# Tuning a minibinder against a VOC family protein

The target is a VOC family protein from Eubacteriales.

Target sequence: MHFNWCTLHVSNLEASVKFYEEIVGLSIDRHYFSGPDKEIIFMGTGETKLELIYQKDQNEISMGKDISIGFETESLEKLMELLKEKEIPVTGGPIQPNPSIRFIYVKDPDGLSVQFAEHIA

Starting binder sequence: GKLKLKEMILYLINGNVKLVTPEEFKRLLESGRFKGEVEVFYVKFDENGNVDVDKLMSQSRYLKEEYSEEEIEKIKEKIRKEIKRLLQ

A model of the two together, with the target as the first chain:
């Protein structure tokens, strides 16, 4: 067994794709429609993908406050500059629990908590 | 005559390739034409009306999982023929 994908039901597919492409750096892996009302995009090049699902008339998205997804970044400084340019607020951190790692949190377009971690040499 | 193509949608059904405008694709979706899953690619034409078909097909690793290299080359050739047909 391995971790294949995490599925996000999203209210605005264009906005979510933009966030995960521009902020996270994921690429579109697969794009398809399942009938007229359901549009699916898998994102990422690794083993684990992020699956974004838009369903027509599903506009009330609640991501919950007790979950986050995490990504590694090469530079939190460069990421925070990009976030400021895109007017995306940092909602947690920077936090450095030990000398080897620091991280921040932001919200994706539907309010999911996304962690970005930098490993420090 | 020639169409000025900015952006088209390519879709695959059972290895068959179709290239349509976004407006036509929306009509096909809404008509119930597709009963199952339909995979799509957004095709952008350069200023000369050309498409890099090899680059387009490399965007989806799913195709490499579903089709052999020989089948992918046949799909690429179908795409080139369809583009030529639309430019007539």
């Amino acid at each position: 067994m391995h971790f294949n994908w995490c599925t996000l039901h999203v209210s605005n597919l264009e906005a979510s794709v933009k966030f995960y492409e521009e902020i996270v750096g994921l690429s579109i892996d697969r794009h398809y429609f399942s009938g007229p009302d359901k549009e699916i995009i898998f994102m990422g090049t690794g083993e684990t993908k992020l699956e974004l699902i838009y369903q027509k008339d599903q506009n009330e998205i609640s991501m919950g406050k007790d979950i986050s997804i995490g990504f590694e970044t090469e530079s939190l400084e460069k990421l925070m500059e990009l976030l400021k340019e895109k007017e995306i607020p940092v909602t947690g951190g920077p936090i450095q629990p030990n000398p080897s790692i620091r991280f921040i949190y932001v919200k994706d377009p539907d309010g999911l908590s996304v962690q970005f971690a930098e490993h420090i040499a | 005559g020639k169409l000025k193509l900015k952006e088209m949608i390519l879709y695959l059904i059972n290895g068959n390739v179709k290239l349509v405008t976004p407006e036509e694709f929306k009509r096909l979706l809404e008509s119930g034409r597709f009963k199952g899953e339909v995979e799509v690619f957004y095709v952008k034409f350069d200023e000369n009306g050309n498409v890099d078909v090899d680059k387009l097909m490399s965007q989806s690793r799913y195709l490499k999982e579903e089709y052999s290299e020989e089948e992918i080359e046949k799909i690429k050739e179908k795409i080139r023929k369809e583009i030529k047909r639309l430019l007539q």

Every structure here, and every verdict on whether binding rises, falls or holds, is computed rather than measured.

1. Is binding preserved when the binder carries isoleucine in place of Leu29, phenylalanine in place of Val38 and aspartate in place of Arg61? Prediction: yes, essentially preserved. Asp61, in the third helix, trades arginine's salt bridge with target Asp29 for one with target Lys49 and adds hydrogen bonds. Phe38 keeps valine's contacts with target Phe33, but Ile29 loses touch with target Pro36, and binder Glu37 loses its salt bridge to target Arg30. Gains and losses may cancel. The starting design remains the running best.

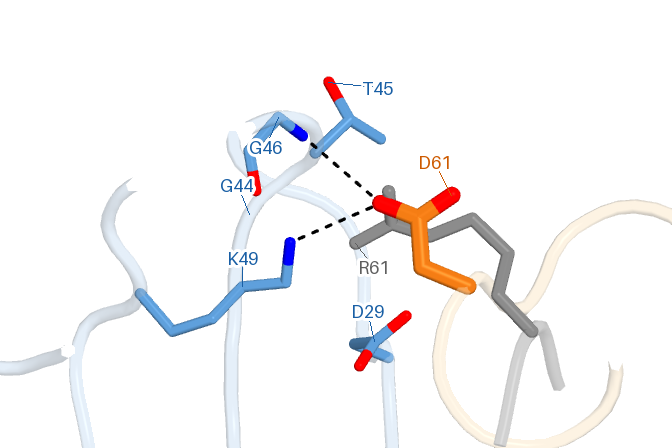
Aspartate in place of Arg61 near target Asp29, Gly46 and Lys49, with the old side chain gray, the new one orange and target residues blue. Dashes in these pictures mark polar contacts in a single prediction; only those that persist from model to model count as bonds in the text.

2. Is complex formation favoured or disfavoured by proline in place of Glu37 and leucine in place of Val40? Prediction: disfavoured, with no reliable pose. Glu37, in a loop, pairs with target Arg30 and rests against target Tyr32. Val40, in the third strand, hydrogen-bonds backbone to backbone with target His31 and packs against His31 and Phe33. Proline cannot form the salt bridge and leucine may fit less well, so either could be responsible.

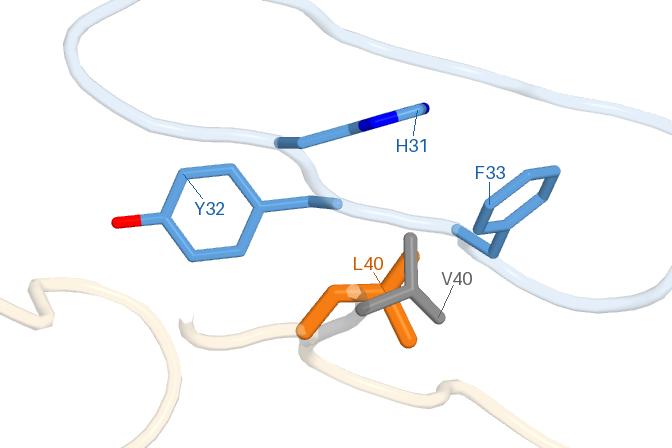
Leucine in place of Val40, beside target His31, Tyr32 and Phe33.

3. Would arginine in place of Phe25 and lysine in place of Leu29 tighten or loosen the grip? Prediction: loosen it, leaving the pose uncertain. Both original residues sit in the binder's first helix and lie against target Phe33, with Leu29 also reaching target Pro36. Charged side chains are probably poor cover for this nonpolar patch.

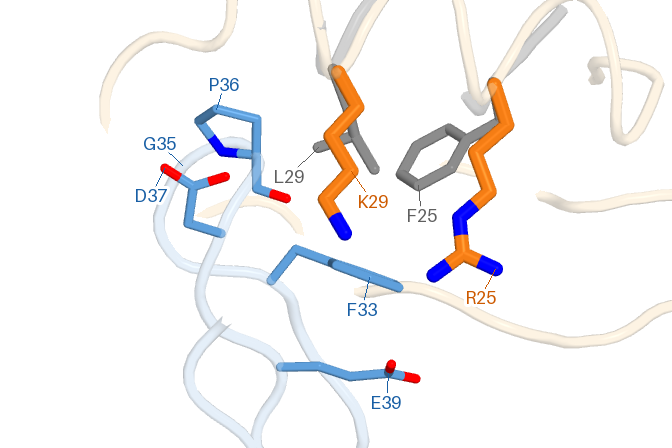
Arginine in place of Phe25 and lysine in place of Leu29, overlaid on the earlier pose near target Phe33 and Pro36.

4. Are histidine in place of Phe34, aspartate in place of Val38 and leucine in place of Val40 favourable or unfavourable together? Prediction: unfavourable, and the model finds no convincing complex. Phe34 is a loop residue with no steady target contact, but both valines pair their backbones with a target strand and touch target Phe33. Aspartate would bring a charge beside that ring, though its effect is not isolated.

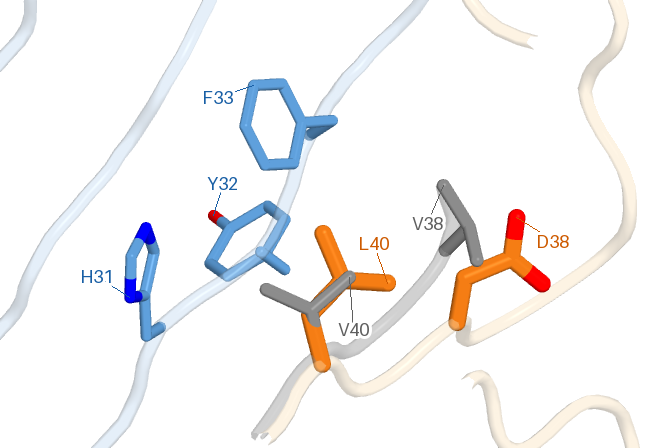
Aspartate in place of Val38 and leucine in place of Val40, overlaid on the earlier pose by target His31 and Phe33.

5. Which binds more tightly, the running best or a mutant with glutamate in place of Arg61? Prediction: the mutant. Arginine pairs with target Asp29 but sits near the positive target Lys49. Glutamate bridges to Lys49 instead, packs against target Thr45, and makes backbone-mediated hydrogen bonds with target Asp29 and Gly46. Binder Ser60 and Tyr62 also gain hydrogen bonds with Asp29. These gains seem to outweigh having two acids close together, and this mutant becomes the running best.

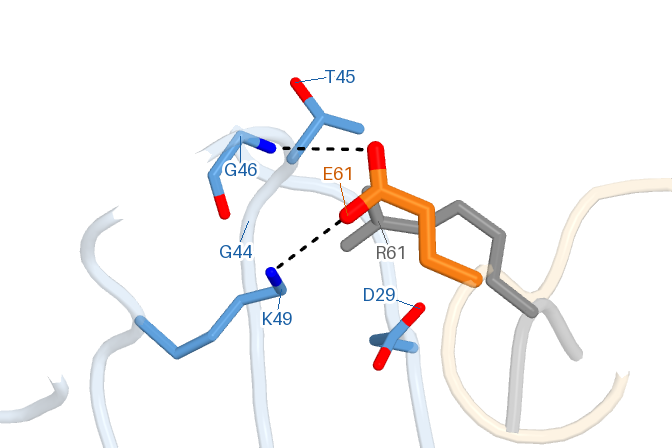
Glutamate in place of Arg61, among target Asp29, Thr45, Gly46 and Lys49.

6. Is binding preserved with prolines in place of Glu37 and Glu39? Prediction: no, it is greatly reduced, with no dependable pose. Both glutamates form salt bridges with target Arg30, which prolines cannot do. Proline also lacks a backbone NH and may distort the binder strand that pairs with the target.

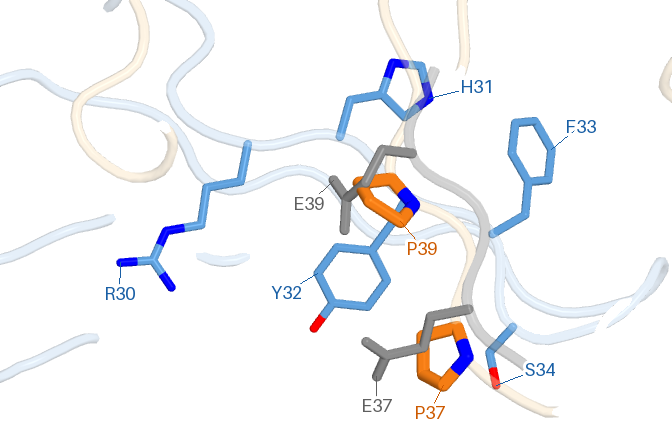
Prolines in place of Glu37 and Glu39, alongside target Arg30 through Ser34.

7. Is complex formation favoured or disfavoured by tyrosine in place of Leu29? Prediction: strongly disfavoured, and the pose becomes unreliable. Leucine nestles against target Phe33 and Pro36. Tyrosine could pack against such residues in principle, but its long, rigid ring may be too bulky for this spot.

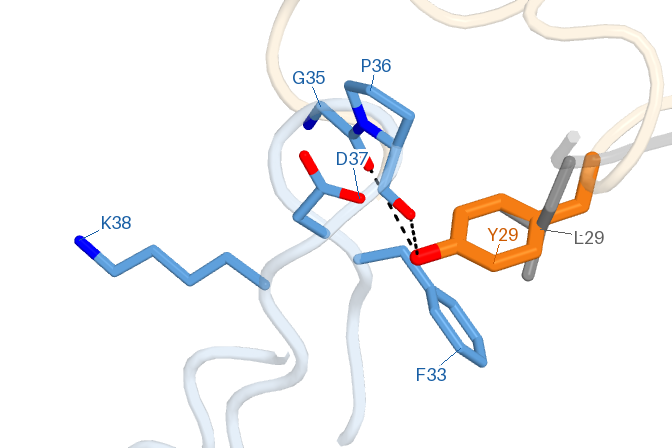
Tyrosine in place of Leu29, near target Phe33, Gly35 and Pro36.

8. Would methionine in place of Glu30, valine in place of Glu39 and histidine in place of Val40 tighten or loosen the grip? Prediction: loosen it greatly, with no clear docking position. Glu30 only grazes target Pro36, so the strand swaps are likelier causes. Val39 cannot form a salt bridge with target Arg30, and His40 puts a larger, polar ring where valine meets target His31 and Phe33.

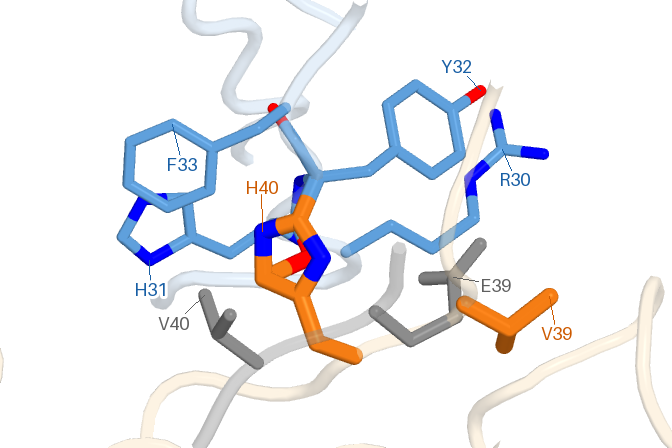
Valine in place of Glu39 and histidine in place of Val40, by target Arg30, His31 and Phe33.

9. Is glutamate in place of Val40 favourable or unfavourable for binding? Prediction: highly unfavourable, with no trustworthy pose. Valine's small, branched side chain suits a strand and tucks against target His31 and Phe33. A longer, charged one probably fits badly and is costly to shield from water.

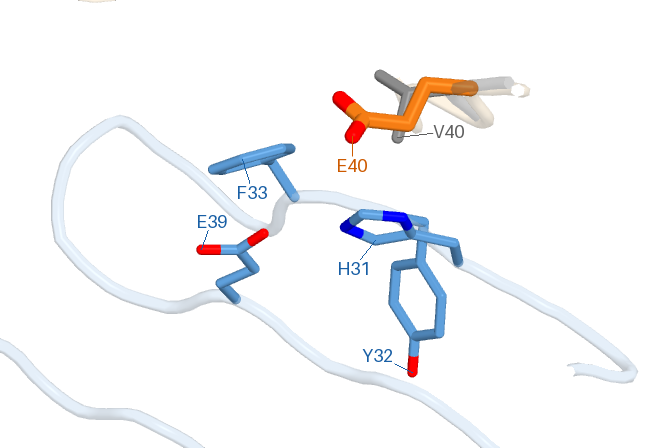
Glutamate in place of Val40, overlaid on the earlier pose near target His31, Phe33 and Glu39.

10. Which binds more tightly, the running best or a mutant with arginine in place of Glu39, leucine in place of Gln59 and tryptophan in place of Tyr62? Prediction: the running best. Arg39 packs against target Arg30 and Tyr32, but the salt bridge is gone. Trp62 loses tyrosine's hydrogen bonds with target Asp29 and Arg30, and Leu59 loses a faint touch on Asp29. Binder Glu37 and Ser60 also let go of their partners, so a thinner polar network is the likely explanation.

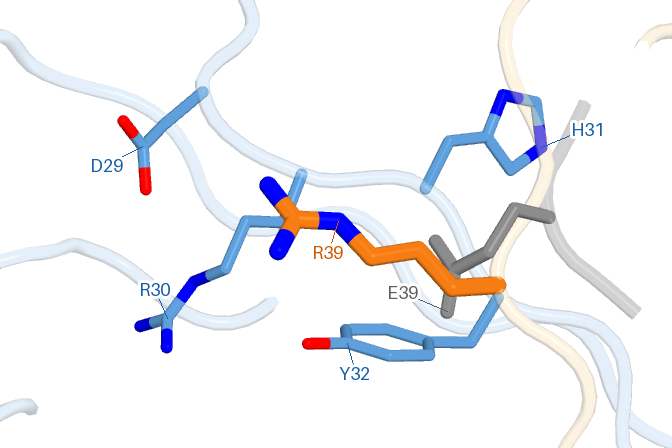
Arginine in place of Glu39, near target Arg30 and Tyr32.

11. Is binding preserved with aspartate in place of Glu39 and arginine in place of Tyr42? Prediction: preserved and greatly improved. The shorter Asp39 keeps the salt bridge to target Arg30 but no longer packs against it. Arg42, further along the strand, gives up tyrosine's contact with target His31. The contacts do not explain the gain, and neither swap can be credited alone. Both join the running best.

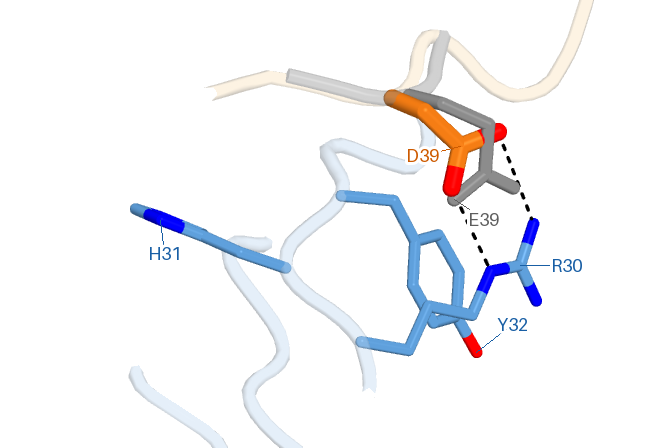
Aspartate in place of Glu39, near target Arg30, His31 and Tyr32.

12. Is complex formation favoured or disfavoured by glycine in place of Lys4, tyrosine in place of Lys26 and lysine in place of Glu47? Prediction: favoured. Lys26, in the first helix, makes no lasting contact, whereas Tyr26 joins binder Phe25 and Leu29 against target Phe33. Loop positions 4 and 47 have no steady target contact before or after. The added aromatic packing is a plausible cause, though it is not tested alone. All three swaps carry forward.

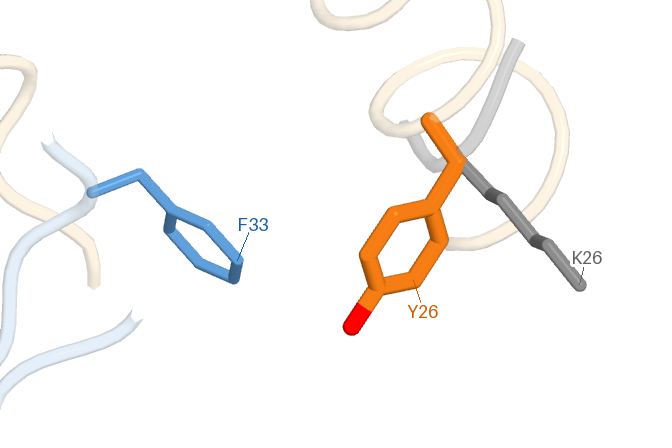
Tyrosine in place of Lys26, beside target Phe33.

13. Would aspartate in place of Gly36, glutamate in place of Asp39 and leucine in place of Val40 tighten or loosen the grip? Prediction: loosen it greatly. Asp36, like the loop glycine, only brushes target Phe33 and Gly35. Glu39 keeps the bridge to target Arg30, Leu40 keeps valine's contacts, and both add packing against target Tyr32. The contacts therefore leave the drop unexplained. Lost loop flexibility or a strained strand could contribute.

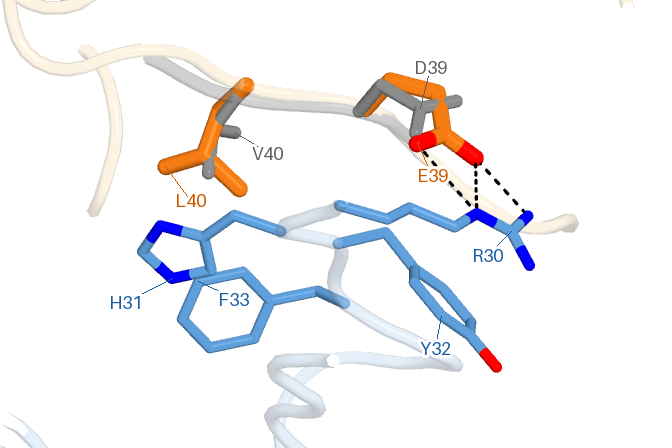
Glutamate in place of Asp39 and leucine in place of Val40, along target Arg30 through Phe33.

14. Are phenylalanine in place of Tyr26, tyrosine in place of Glu30 and glutamine in place of Arg42 favourable or unfavourable together? Prediction: very unfavourable, with the pose left in doubt. Phe26 retains a ring that could meet target Phe33, and Arg42 has no steady contact to lose. Tyr30 might crowd the spot where glutamate skims target Pro36 and Lys56, but the cause is unresolved.

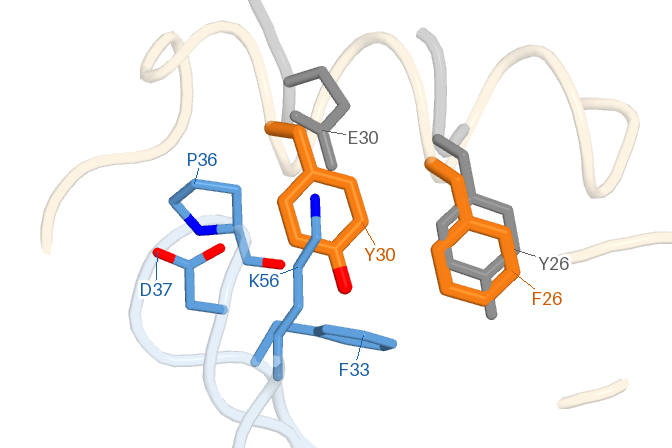
Phenylalanine in place of Tyr26 and tyrosine in place of Glu30, overlaid on the earlier pose near target Phe33, Pro36 and Lys56.

15. Which binds more tightly, the running best or a mutant with serine in place of Gly1 and arginine in place of Glu77? Prediction: neither; they look equivalent. These positions, at the chain's start and in the fourth helix, make no steady target contact in either design, which may be why even a charge reversal passes unnoticed. The running best stands.

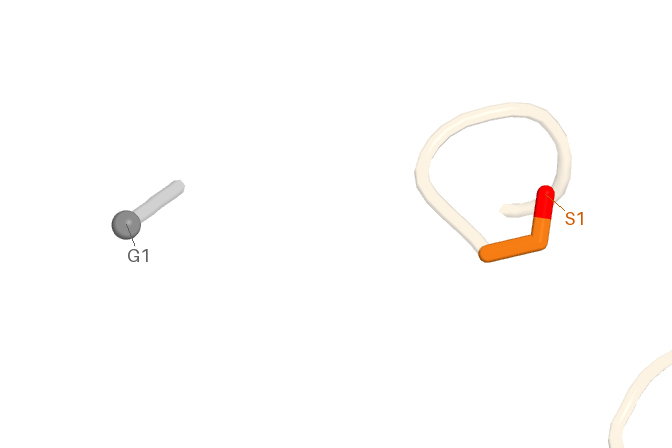
Serine in place of Gly1, with the old binder overlaid on the new pose and no target residue close enough to draw.

16. Is binding preserved with methionine in place of Phe25? Prediction: no, it is reduced. Methionine still touches target Phe33, and binder Glu30 even gains a salt bridge with target Lys56. A flexible chain probably supports Phe33 less well than a flat aromatic ring does.

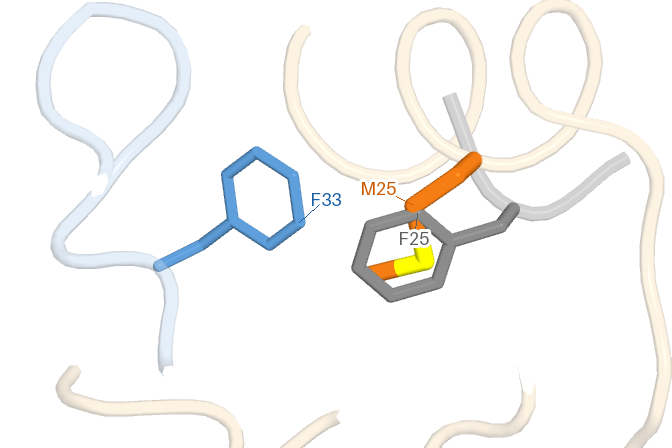
Methionine in place of Phe25, beside target Phe33.

17. Is complex formation favoured or disfavoured by glutamine in place of Glu30, tryptophan in place of Gln59 and threonine in place of Glu61? Prediction: strongly disfavoured, without a credible pose. Glu30 and Gln59 make only glancing contacts, whereas Glu61 engages target Asp29, Thr45, Gly46 and Lys49. Short, neutral threonine cannot keep the Lys49 salt bridge, although bulky tryptophan may also interfere.

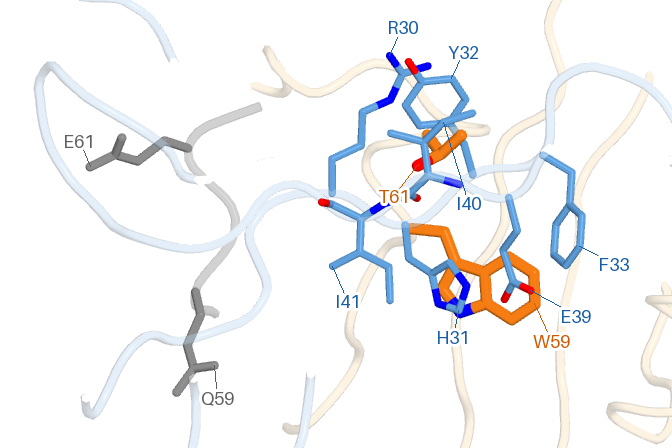
Tryptophan in place of Gln59 and threonine in place of Glu61, overlaid on the earlier pose with target Arg30 through Phe33 and Glu39 through Ile41.

18. Would serine in place of Gly1, on its own, tighten or loosen the grip? Prediction: neither, likely. As in mutant 15, neither residue holds a contact with the target, and the running best is unchanged.

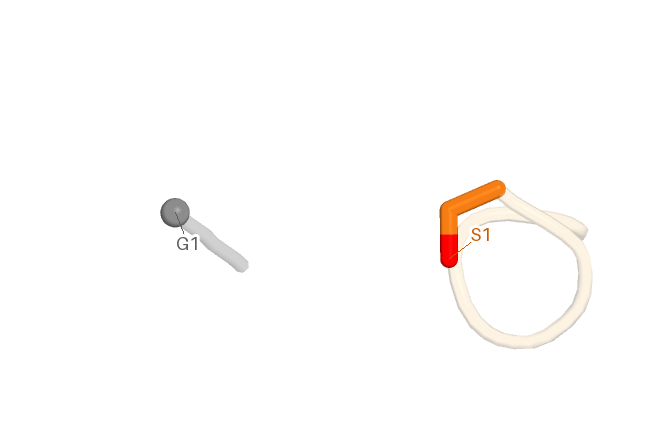
Serine in place of Gly1, with the old binder superimposed on the new pose and no target residue in range.

19. Are glutamine in place of Leu29, glutamine in place of Glu37 and methionine in place of Ser60 favourable or unfavourable together? Prediction: very unfavourable, with no well-defined complex. Gln29 brings a polar group to target Phe33 and Pro36, and Gln37 lacks the charge to pair with target Arg30. Met60 replaces a small loop residue that hydrogen-bonds to the backbone of target Asp29. Any of these could contribute.

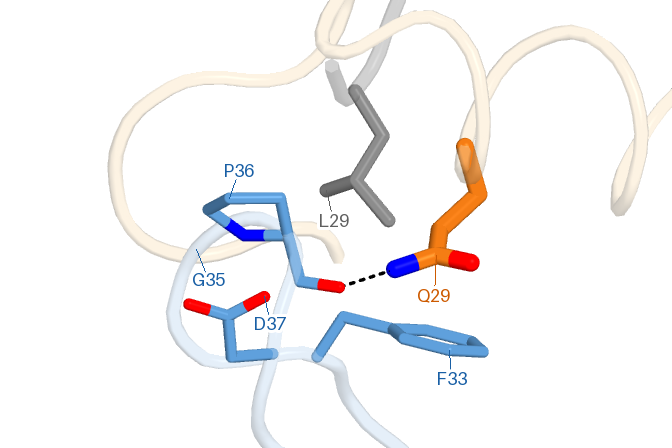
Glutamine in place of Leu29, near target Phe33, Gly35 and Pro36.

The best design overall is mutant 12, which carries Gly4, Tyr26, Asp39, Arg42, Lys47 and Glu61. It is predicted to bind far better than the starting design, with a confidently modelled interface.

Final binder sequence: GKLGLKEMILYLINGNVKLVTPEEFYRLLESGRFKGEVDVFRVKFDKNGNVDVDKLMSQSEYLKEEYSEEEIEKIKEKIRKEIKRLLQ

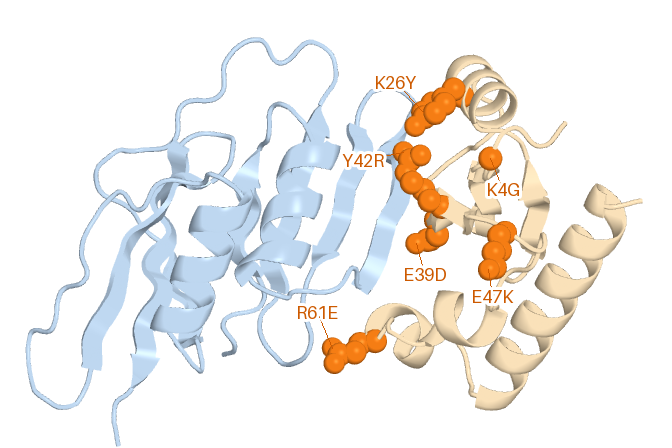
The final complex, with the target pale blue, the binder pale orange and side chains that differ from the start as orange spheres.

For this target, the predictions favour a binder strand whose Val38 and Val40 pair backbone to backbone with target Phe33 and His31. Phe33 also wants nonpolar cover from the first helix: an aromatic ring at binder position 25, a leucine-sized residue at 29 and probably another ring at 26.

Acids supply the favoured charge pairs. Binder Glu37 and Asp39 engage target Arg30, with Asp39 arriving alongside Arg42 in the largest predicted gain. Glu61 reaches target Lys49, while binder Ser60 and Tyr62 hydrogen-bond with target Asp29.

The predictions argue against tyrosine at binder position 29, methionine at 25 and glutamate at 40. On the weaker evidence of combined swaps, also avoid prolines at 37 and 39, losing the acids that meet target Arg30 and Lys49, larger residues at 40, and charged side chains against target Phe33.